# Tuning a minibinder against spermidine N(1)-acetyltransferase

Target, bacterial spermidine N(1)-acetyltransferase: MLVNLEQKKYGIRPMIRDDLRMVLNWRNHPDIRQYMYTNHEISLDEHIIWFEKESINDKKKLLIFEENNIPVGFVNFTRSSTTLPVEWGFYIAPDARKGTGRALGKHALDYAFSTLGTHKVMGYVIASNVRSLQFHEKLGFQREGILRDQYFDGTHYEAVICLGLLKNEWNN

Starting binder, 80 residues: MKVNFSKEEIKTLEKIIKKFFKEYIEEKIKKGGDYIINYIKGYALAREALDYLEGELEYEELSEKSKKFVEKILKEYKKQ

Backbone model:
């Protein structure tokens, strides 16, 4: 069995059915699951139903981020119309190498601004997810609002922070 | 702790990385682990080790698992 240790090459491709178990494993990892709106463990049946519904939804893009053809992250984009902002969501494989998040952010935003052709990308981050807030700020997102008591974790309400990035603010 | 290996030394270290990557995957599969998931984990170890040995990462930036992996590689290298 061989490993490719040549120069790092990155790619973004559509998620396919064969990715389901891998992406489910990432989604159910405690470090990722704790900041999801649906924070219970997702069954394979639930994941399949979600994929079948969302993969035919013209307003969604379900994508896999790869390094040297190795899947290392998941990205989704949601767009109501071509004149409205694109909303993004993402997570990386829990044991991905240092720097994978930065690489995903760069290539996903390049994809959004070039391939999807959006004027603006929006992110919505649960206030306690400080790591994600810092990540967005490092990419150049600006805080645009606070949605009070927008998220309920089963016990407590939290705010959701609105973050935005314009095409002319993005230069890699 | 910064390292400074020549291109020829890196070629030798890379061979050791690939050997230990193969051993890592074989061990995880023998214990019933998923191939794809453990390939991603093994790749991360191998990539971080090489990036460190080439001077692209500092030792302190490595995960604890990657530190152990690098230490194993350097021990093997010293035997050769």
């Amino acid at each position: 069995m061989l490993v490719n240790l040549e120069q790092k090459k990155y790619g973004i491709r559509p998620m396919i059915r064969d990715d389901l178990r891998m992406v489910l494993n990432w989604r159910n990892h405690p470090d990722i699951r704790q900041y999801m709106y649906t924070n219970h463990e997702i069954s394979l049946d639930e994941h399949i139903i979600w994929f079948e519904k969302e993969s035919i939804n013209d307003k969604k893009k379900l994508l896999i981020f790869e390094e040297n053809n190795i899947p290392v992250g998941f990205v989704n984009f949601t767009r109501s119309s071509t004149t409205l902002p694109v909303e993004w969501g993402f997570y990386i494989a829990p044991d991905a190498r240092k720097g994978t998040g930065r690489a995903l952010g760069k290539h996903a935003l390049d994809y959004a601004f070039s391939t999807l052709g959006t004027h603006k990308v929006m992110g919505y981050v649960i206030a306690s997810n400080v790591r994600s807030l810092q990540f967005h700020e490092k990419l150049g997102f600006q805080r645009e609002g606070i949605l009070r008591d927008q998220y309920f974790d089963g016990t407590h309400y939290e705010a959701v922070i609105c973050l935005g990035l314009l095409k002319n603010e993005w230069n890699n | 702790m910064k390292v400074n290996f020549s291109k020829e030394e890196i070629k030798t270290l890379e061979k050791i990385i690939k050997k230990f990557f193969k051993e890592y995957i074989e061990e995880k599969i023998k214990k019933g682990g998923d191939y794809i998931i453990n390939y991603i984990k093994g790749y991360a170890l191998a990539r971080e080790a090489l990036d460190y040995l080439e001077g692209e990462l500092e030792y302190e930036e490595l995960s604890e698992k990657s530190k152990k992996f690098v230490e194993k590689i350097l021990k093997e290298y010293k035997k050769q």

The target site combines an N-terminal stretch (M1 to K8), a helical patch (M22, N25, W26), a strand-and-loop region (E67, N68, I70, P71) and a charged loop (D95 to K98). The binder meets it mainly with its first two helices.

All structures and effects on binding here come from a computer model's assessment of the interface, not from measurement. Each round is compared with the reference, the best design so far, which is initially the starting binder. Substitutions are always in the binder.

## Round 1: K41N/A46V/E48Q/D51Y

In helix 2, K41 and D51 form salt bridges with target D95 and K8, respectively. A46 grazes target L5, while E48 rests against target R97 and hydrogen-bonds to the K98 backbone.

The predicted effect is strongly negative, and the model cannot place the binder reliably. Removing three charges that face the target may be responsible, but no single substitution can be blamed.

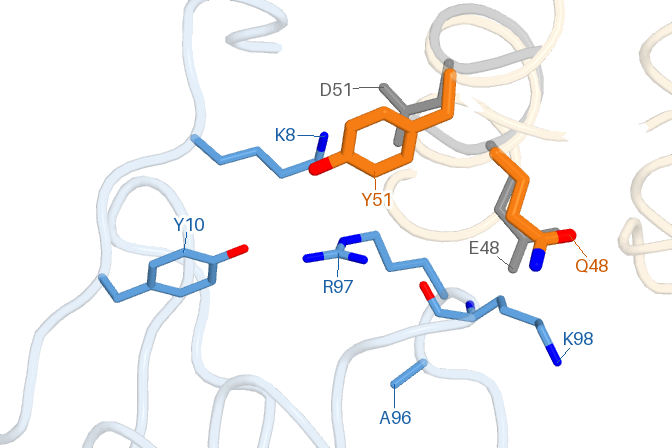
D51Y and E48Q on the reference pose near target K8, R97 and K98, with old side chains gray, new ones orange and target residues blue. Each close-up shows one of several predicted models, with close polar atoms joined by dashes; only those that persist from model to model count as bonds in the text.

## Round 2: K18E

K18, in helix 1, lies against target L5.

The calculation disfavors this charge reversal. E18 only brushes target V3 and L5, suggesting that lysine's longer hydrocarbon stem covers the leucine better.

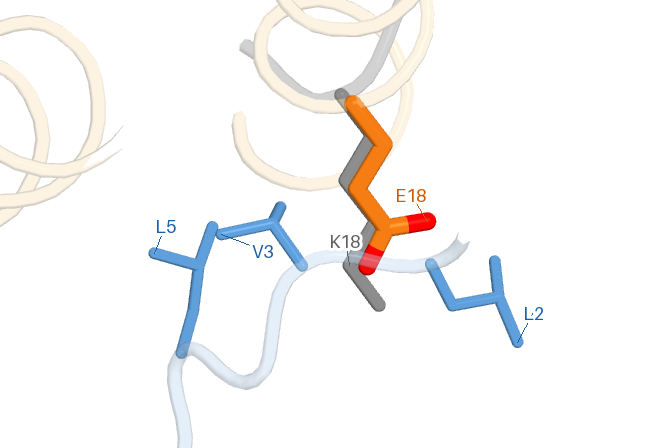
K18E beside target L2, V3 and L5.

## Round 3: E14K

One helical turn earlier, E14 also leans on target L5.

The predicted effect is positive, and E14K enters the reference. K14 itself hardly reaches L5, but binder K18, K22 and I37 gain packing with target V3, M1 and M22, respectively, while K41 loses its packing on D95. Replacing an acid near target E6 may help, although the contacts offer no direct explanation.

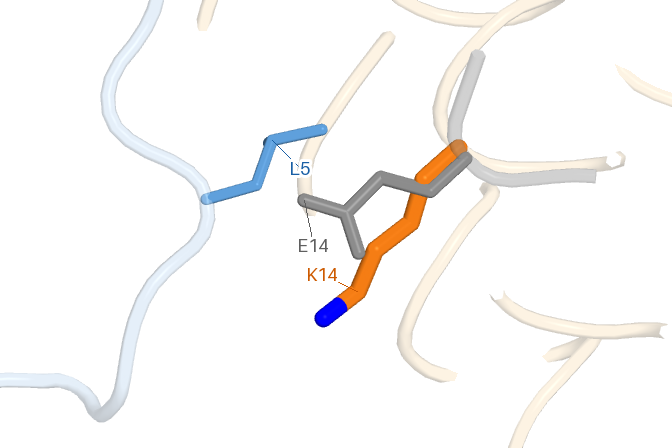
E14K beside target L5.

## Round 4: I25M/E26T/E48R/L57N

I25 and E26 of helix 1 contact target M1. E48 meets target R97 and K98, and the loop residue L57 also touches K98.

This set is heavily disfavored, leaving no dependable pose. An arginine facing two basic residues is a plausible cause, though the other substitutions may contribute.

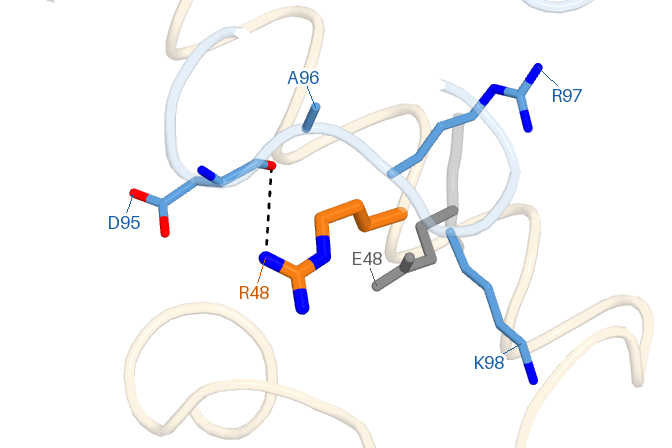
E48R near target D95, A96, R97 and K98.

## Round 5: R47W

R47, in helix 2, hydrogen-bonds to the backbone of target L5 and E6. It packs against L5, K8 and R97, bringing its positive charge close to that of K8.

The predicted effect is neutral, so the reference stays. W47 bonds to the target N4 backbone and spreads over N4, L5, Q7 and K8. Binder K14 gains a salt bridge to target E6, but the packing gained in round 3 disappears. Gains and losses appear to cancel.

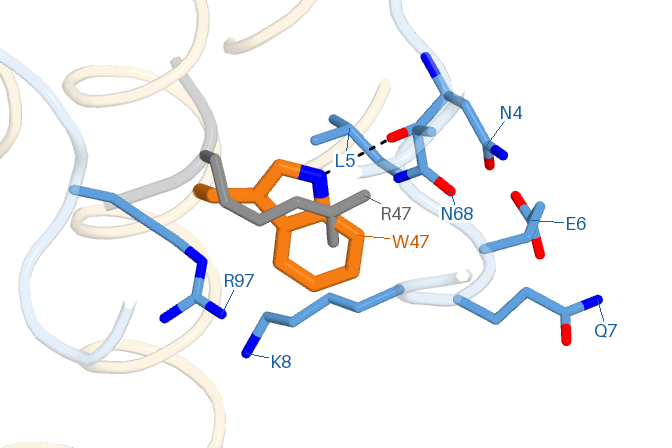
R47W beside target N4 to K8, N68 and R97.

## Round 6: Y43K/A46L

Y43, in helix 2, packs against target V3, E67 and I70 and hydrogen-bonds to E67. A46 is at the edge of target L5.

The calculation strongly disfavors the pair and finds no convincing pose. Lysine could pair with E67, but probably cannot replace the ring's broad nonpolar surface. The larger L46 might also crowd the interface.

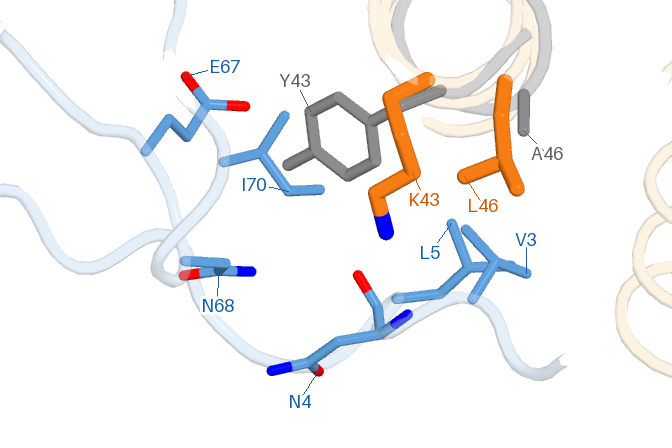
Y43K and A46L on the reference pose near target V3, L5, E67 and I70.

## Round 7: I40F

I40, in helix 2, sits against target M22.

The predicted effect is sharply negative, and the binder's placement becomes uncertain. Both side chains are hydrophobic, so the difficulty is probably one of shape.

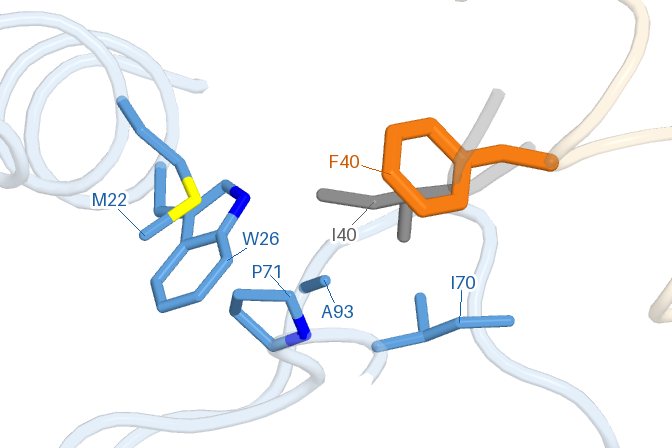
I40F near target M22, W26, I70, P71 and A93.

## Round 8: E48W/D51Y

Aromatic residues replace the acids that meet target R97 and K98 (binder E48) and target K8 (binder D51).

The pair is strongly disfavored, with no reliable complex. Rings can lie against basic side chains, but here they apparently cannot make up for the lost negative charges, or are too bulky.

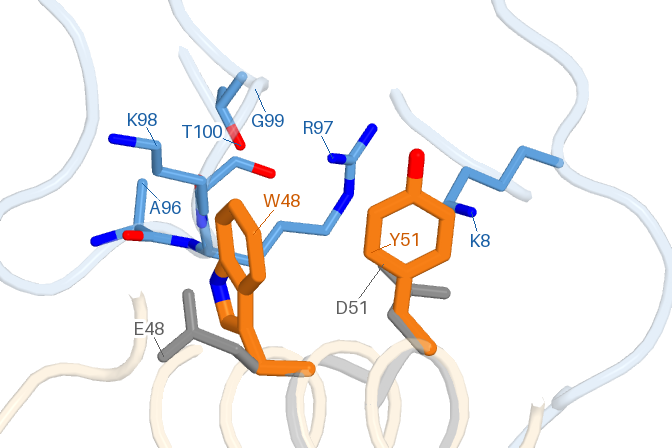
E48W and D51Y on the reference pose near target K8, R97 and K98.

## Round 9: I40L

The isoleucine touching target M22 becomes its isomer, leucine.

A large negative effect is predicted. The binder shifts, leaving L40 just skimming target I70. Binder K22 and I25 lose target M1, despite new contacts elsewhere, such as a bridge from K18 to target E6. Together with round 7, this suggests that isoleucine's branching near the backbone helps set the pose.

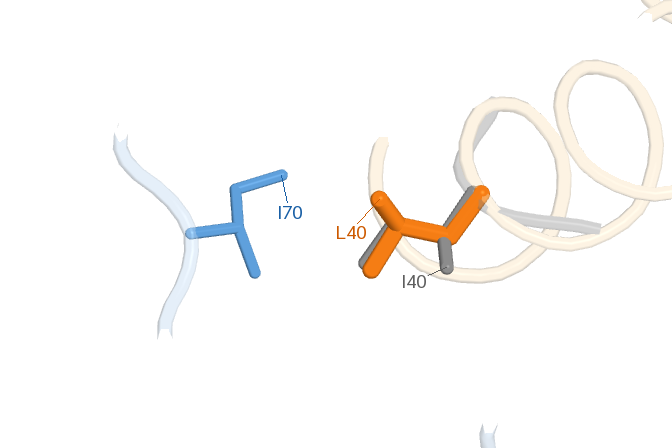
I40L near target I70, with the earlier binder laid onto the new pose.

## Round 10: D51N

D51 forms a salt bridge with target K8, and asparagine keeps its approximate shape without the charge.

The calculation disfavors this by a wide margin and yields no trustworthy pose. Because so little else changes, the negative charge at 51 is very likely what matters.

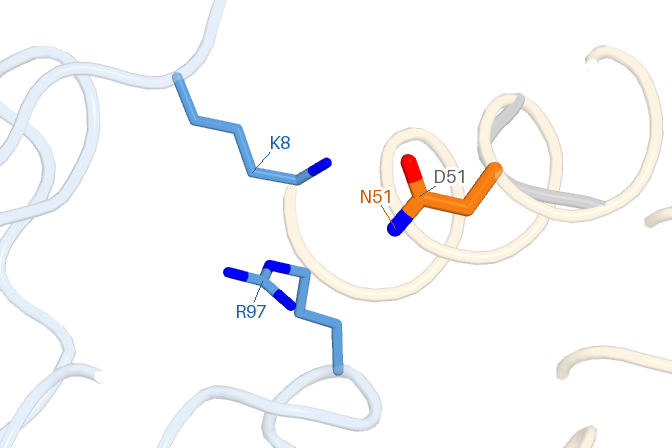
D51N on the reference pose near target K8 and R97.

## Round 11: F21L/K22V/I36V/K65N

F21 and K22 of helix 1 cover target V3 and M1, respectively. I36 grazes target M22, and K65 in helix 3 pairs with target D95.

The predicted effect is strongly negative, and no pose is well supported. Every side chain gets smaller, so lost packing and the lost salt bridge could both contribute.

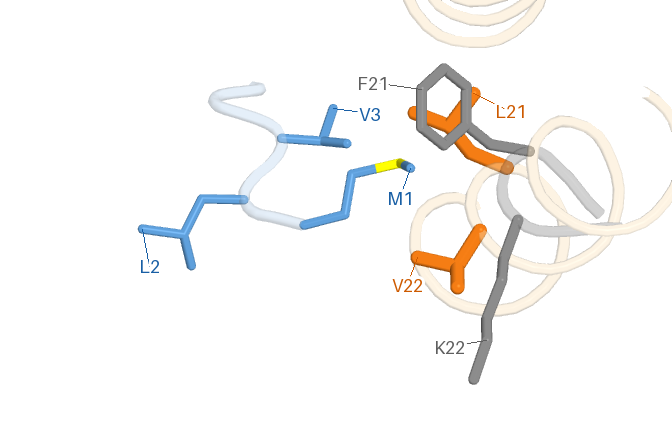
F21L and K22V near target M1, L2 and V3.

## Round 12: E48T

This time E48, which contacts target R97 and the K98 backbone, changes alone.

Threonine is heavily disfavored, and the binder has no clear placement. Every replacement at 48 so far removes the negative charge, which suggests that this basic loop needs an acidic partner.

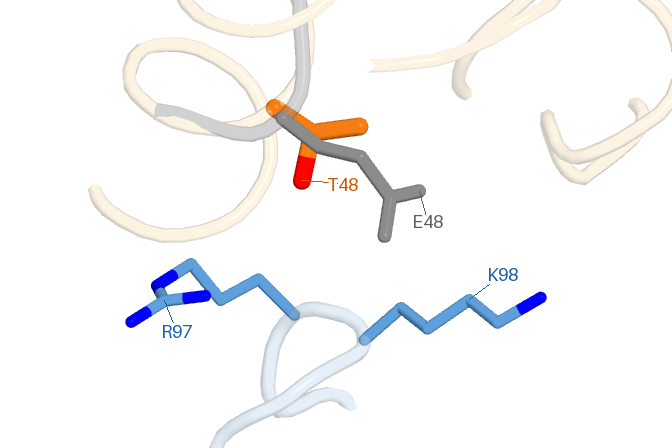
E48T beside target R97 and K98.

## Round 13: F21M/K22S/I25E/D51M

F21 contacts target V3, K22 and I25 contact target M1, and D51 pairs with target K8.

Again the predicted effect is very negative, without a credible pose. Given round 10, losing the charge at 51 could be enough, so this says little about the helix 1 positions.

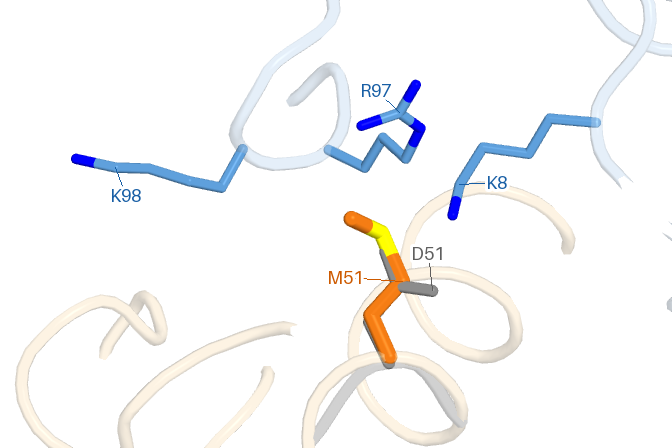
D51M on the reference pose near target K8, R97 and K98.

## Round 14: K14L/I40Y/E48T/L57I

K14 lightly touches target L5, I40 meets target M22, and E48 and L57 contact target K98.

The combination is strongly disfavored and cannot be positioned with confidence. It contains E48T and an aromatic at 40, each already costly alone, so K14L and L57I cannot be judged.

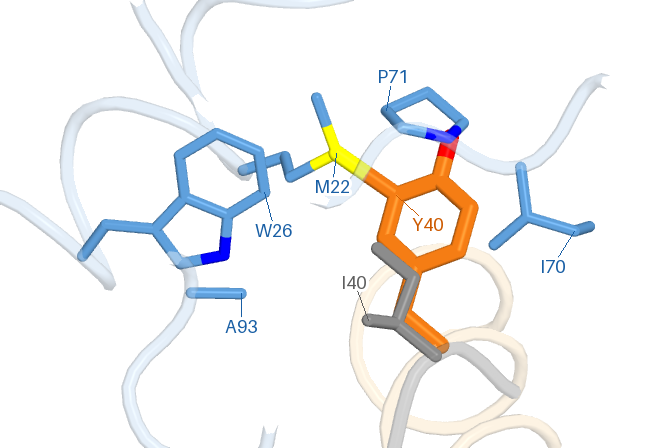
I40Y near target M22, W26, I70, P71 and A93.

## Round 15: I36V/E56N

I36, in helix 2, makes marginal contact with target M22, and the loop residue E56 forms a salt bridge with target K8.

The predicted effect is negative. V36 remains marginal, while N56 has no lasting contact. The lost bridge is the likelier cause, though it is not tested separately.

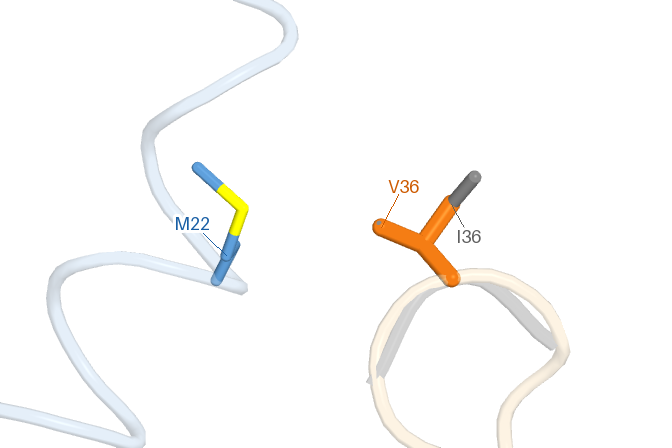
I36V beside target M22.

## Round 16: I36L/G42A/R47W/E48D

All four lie in helix 2. I36 grazes target M22, and G42 has no regular target contact. R47 meets target L5, E6, K8 and R97, while E48 meets R97 and K98.

The calculation favors this set, and all four join the reference. L36 packs against target M22 and P71. W47 covers N4, L5, Q7, K8 and R97, bonding to the N4 backbone. D48 retains the charge and the K98 backbone bond, and also packs on K98. A42 makes no contact but may steady the helix.

Binder K14 and K41 gain salt bridges to target E6 and D95, while I37 and I40 lose M22 and K18 loses V3. R47W was neutral alone, so the benefit seems to require one or more of its companions.

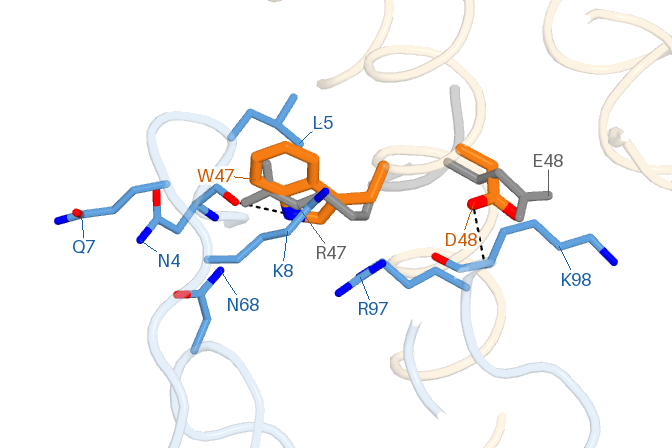
R47W and E48D near target N4, L5, Q7, K8, R97 and K98.

## Round 17: K14E/I17A/F21K/W47R

K14 bridges to target E6 and hydrogen-bonds to the L5 backbone. I17 packs on target L5, F21 on V3, and W47 spans the N-terminal stretch and R97.

The predicted effect is strongly negative. The pose moves, E14 and A17 lose contact, and K21 only brushes L5. R47 sits near the like charges of target K8 and R97. Although D48 gains a bridge to R97, helix 1 largely lets go, probably through the combined loss of nonpolar packing and charge pairing.

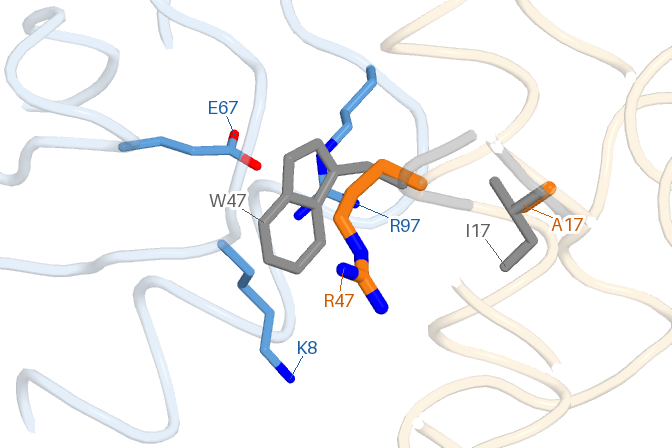
W47R and I17A near target K8, E67 and R97, with the earlier binder laid onto the new pose.

## Round 18: I25L/E54L

I25 rests against target M1, whereas E54, in helix 2, has no persistent target contact.

The pair is favored by the calculation and becomes the reference. L25 still packs on M1, and L54 stays off the target. The contacts do not explain the gain, though leucine's preference for helices might play a part.

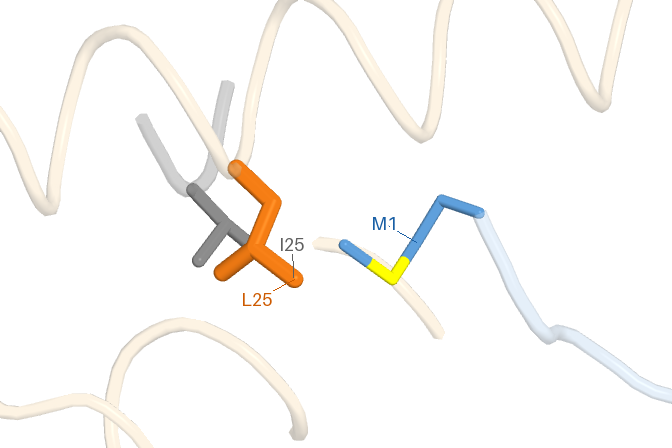
I25L beside target M1.

## The resulting design

The best design overall carries E14K/I25L/I36L/G42A/R47W/E48D/E54L. It is strongly favored over the starting binder, and its interface is predicted with confidence.

Final sequence: MKVNFSKEEIKTLKKIIKKFFKEYLEEKIKKGGDYLINYIKAYALAWDALDYLLGELEYEELSEKSKKFVEKILKEYKKQ

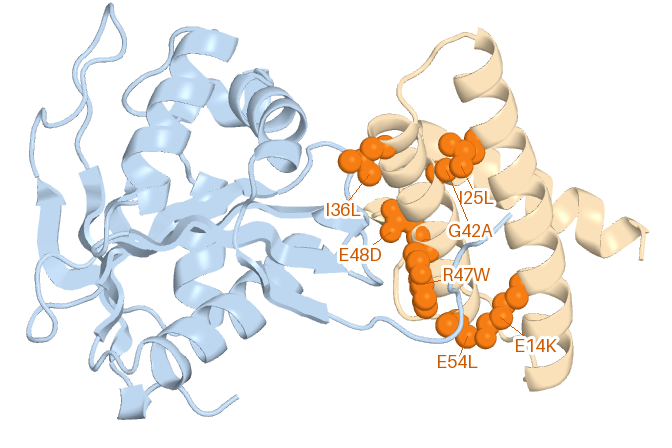
The final complex, with the target pale blue, the binder pale orange and side chains that differ from the start as orange spheres.

## What the predictions favor at this site

The predictions favor nonpolar cover for the target's N-terminal stretch. Binder L25 meets M1, F21 meets V3, and I17, L50 and the stem of K18 surround L5. Binder Y39 and Y43 combine packing on target I70 with hydrogen bonds, Y39 to the L2 backbone and Y43 to E67 and N68. Tryptophan at 47 and leucine at 36, against target M22 and P71, belong to a favored combination, though neither is shown to help alone.

Around this surface, they favor complementary charge: aspartate at 51 for target K8, aspartate or glutamate at 48 for target R97 and K98, and lysine at 14 near target E6.

The changes to avoid are neutralizing 48 or 51, placing glutamate at 18, and replacing I40, where even leucine is heavily disfavored despite that residue's modest contacts. Removing the rings at 21 and 43 or the acid at 56 also looks risky, although that evidence comes only from combined substitutions.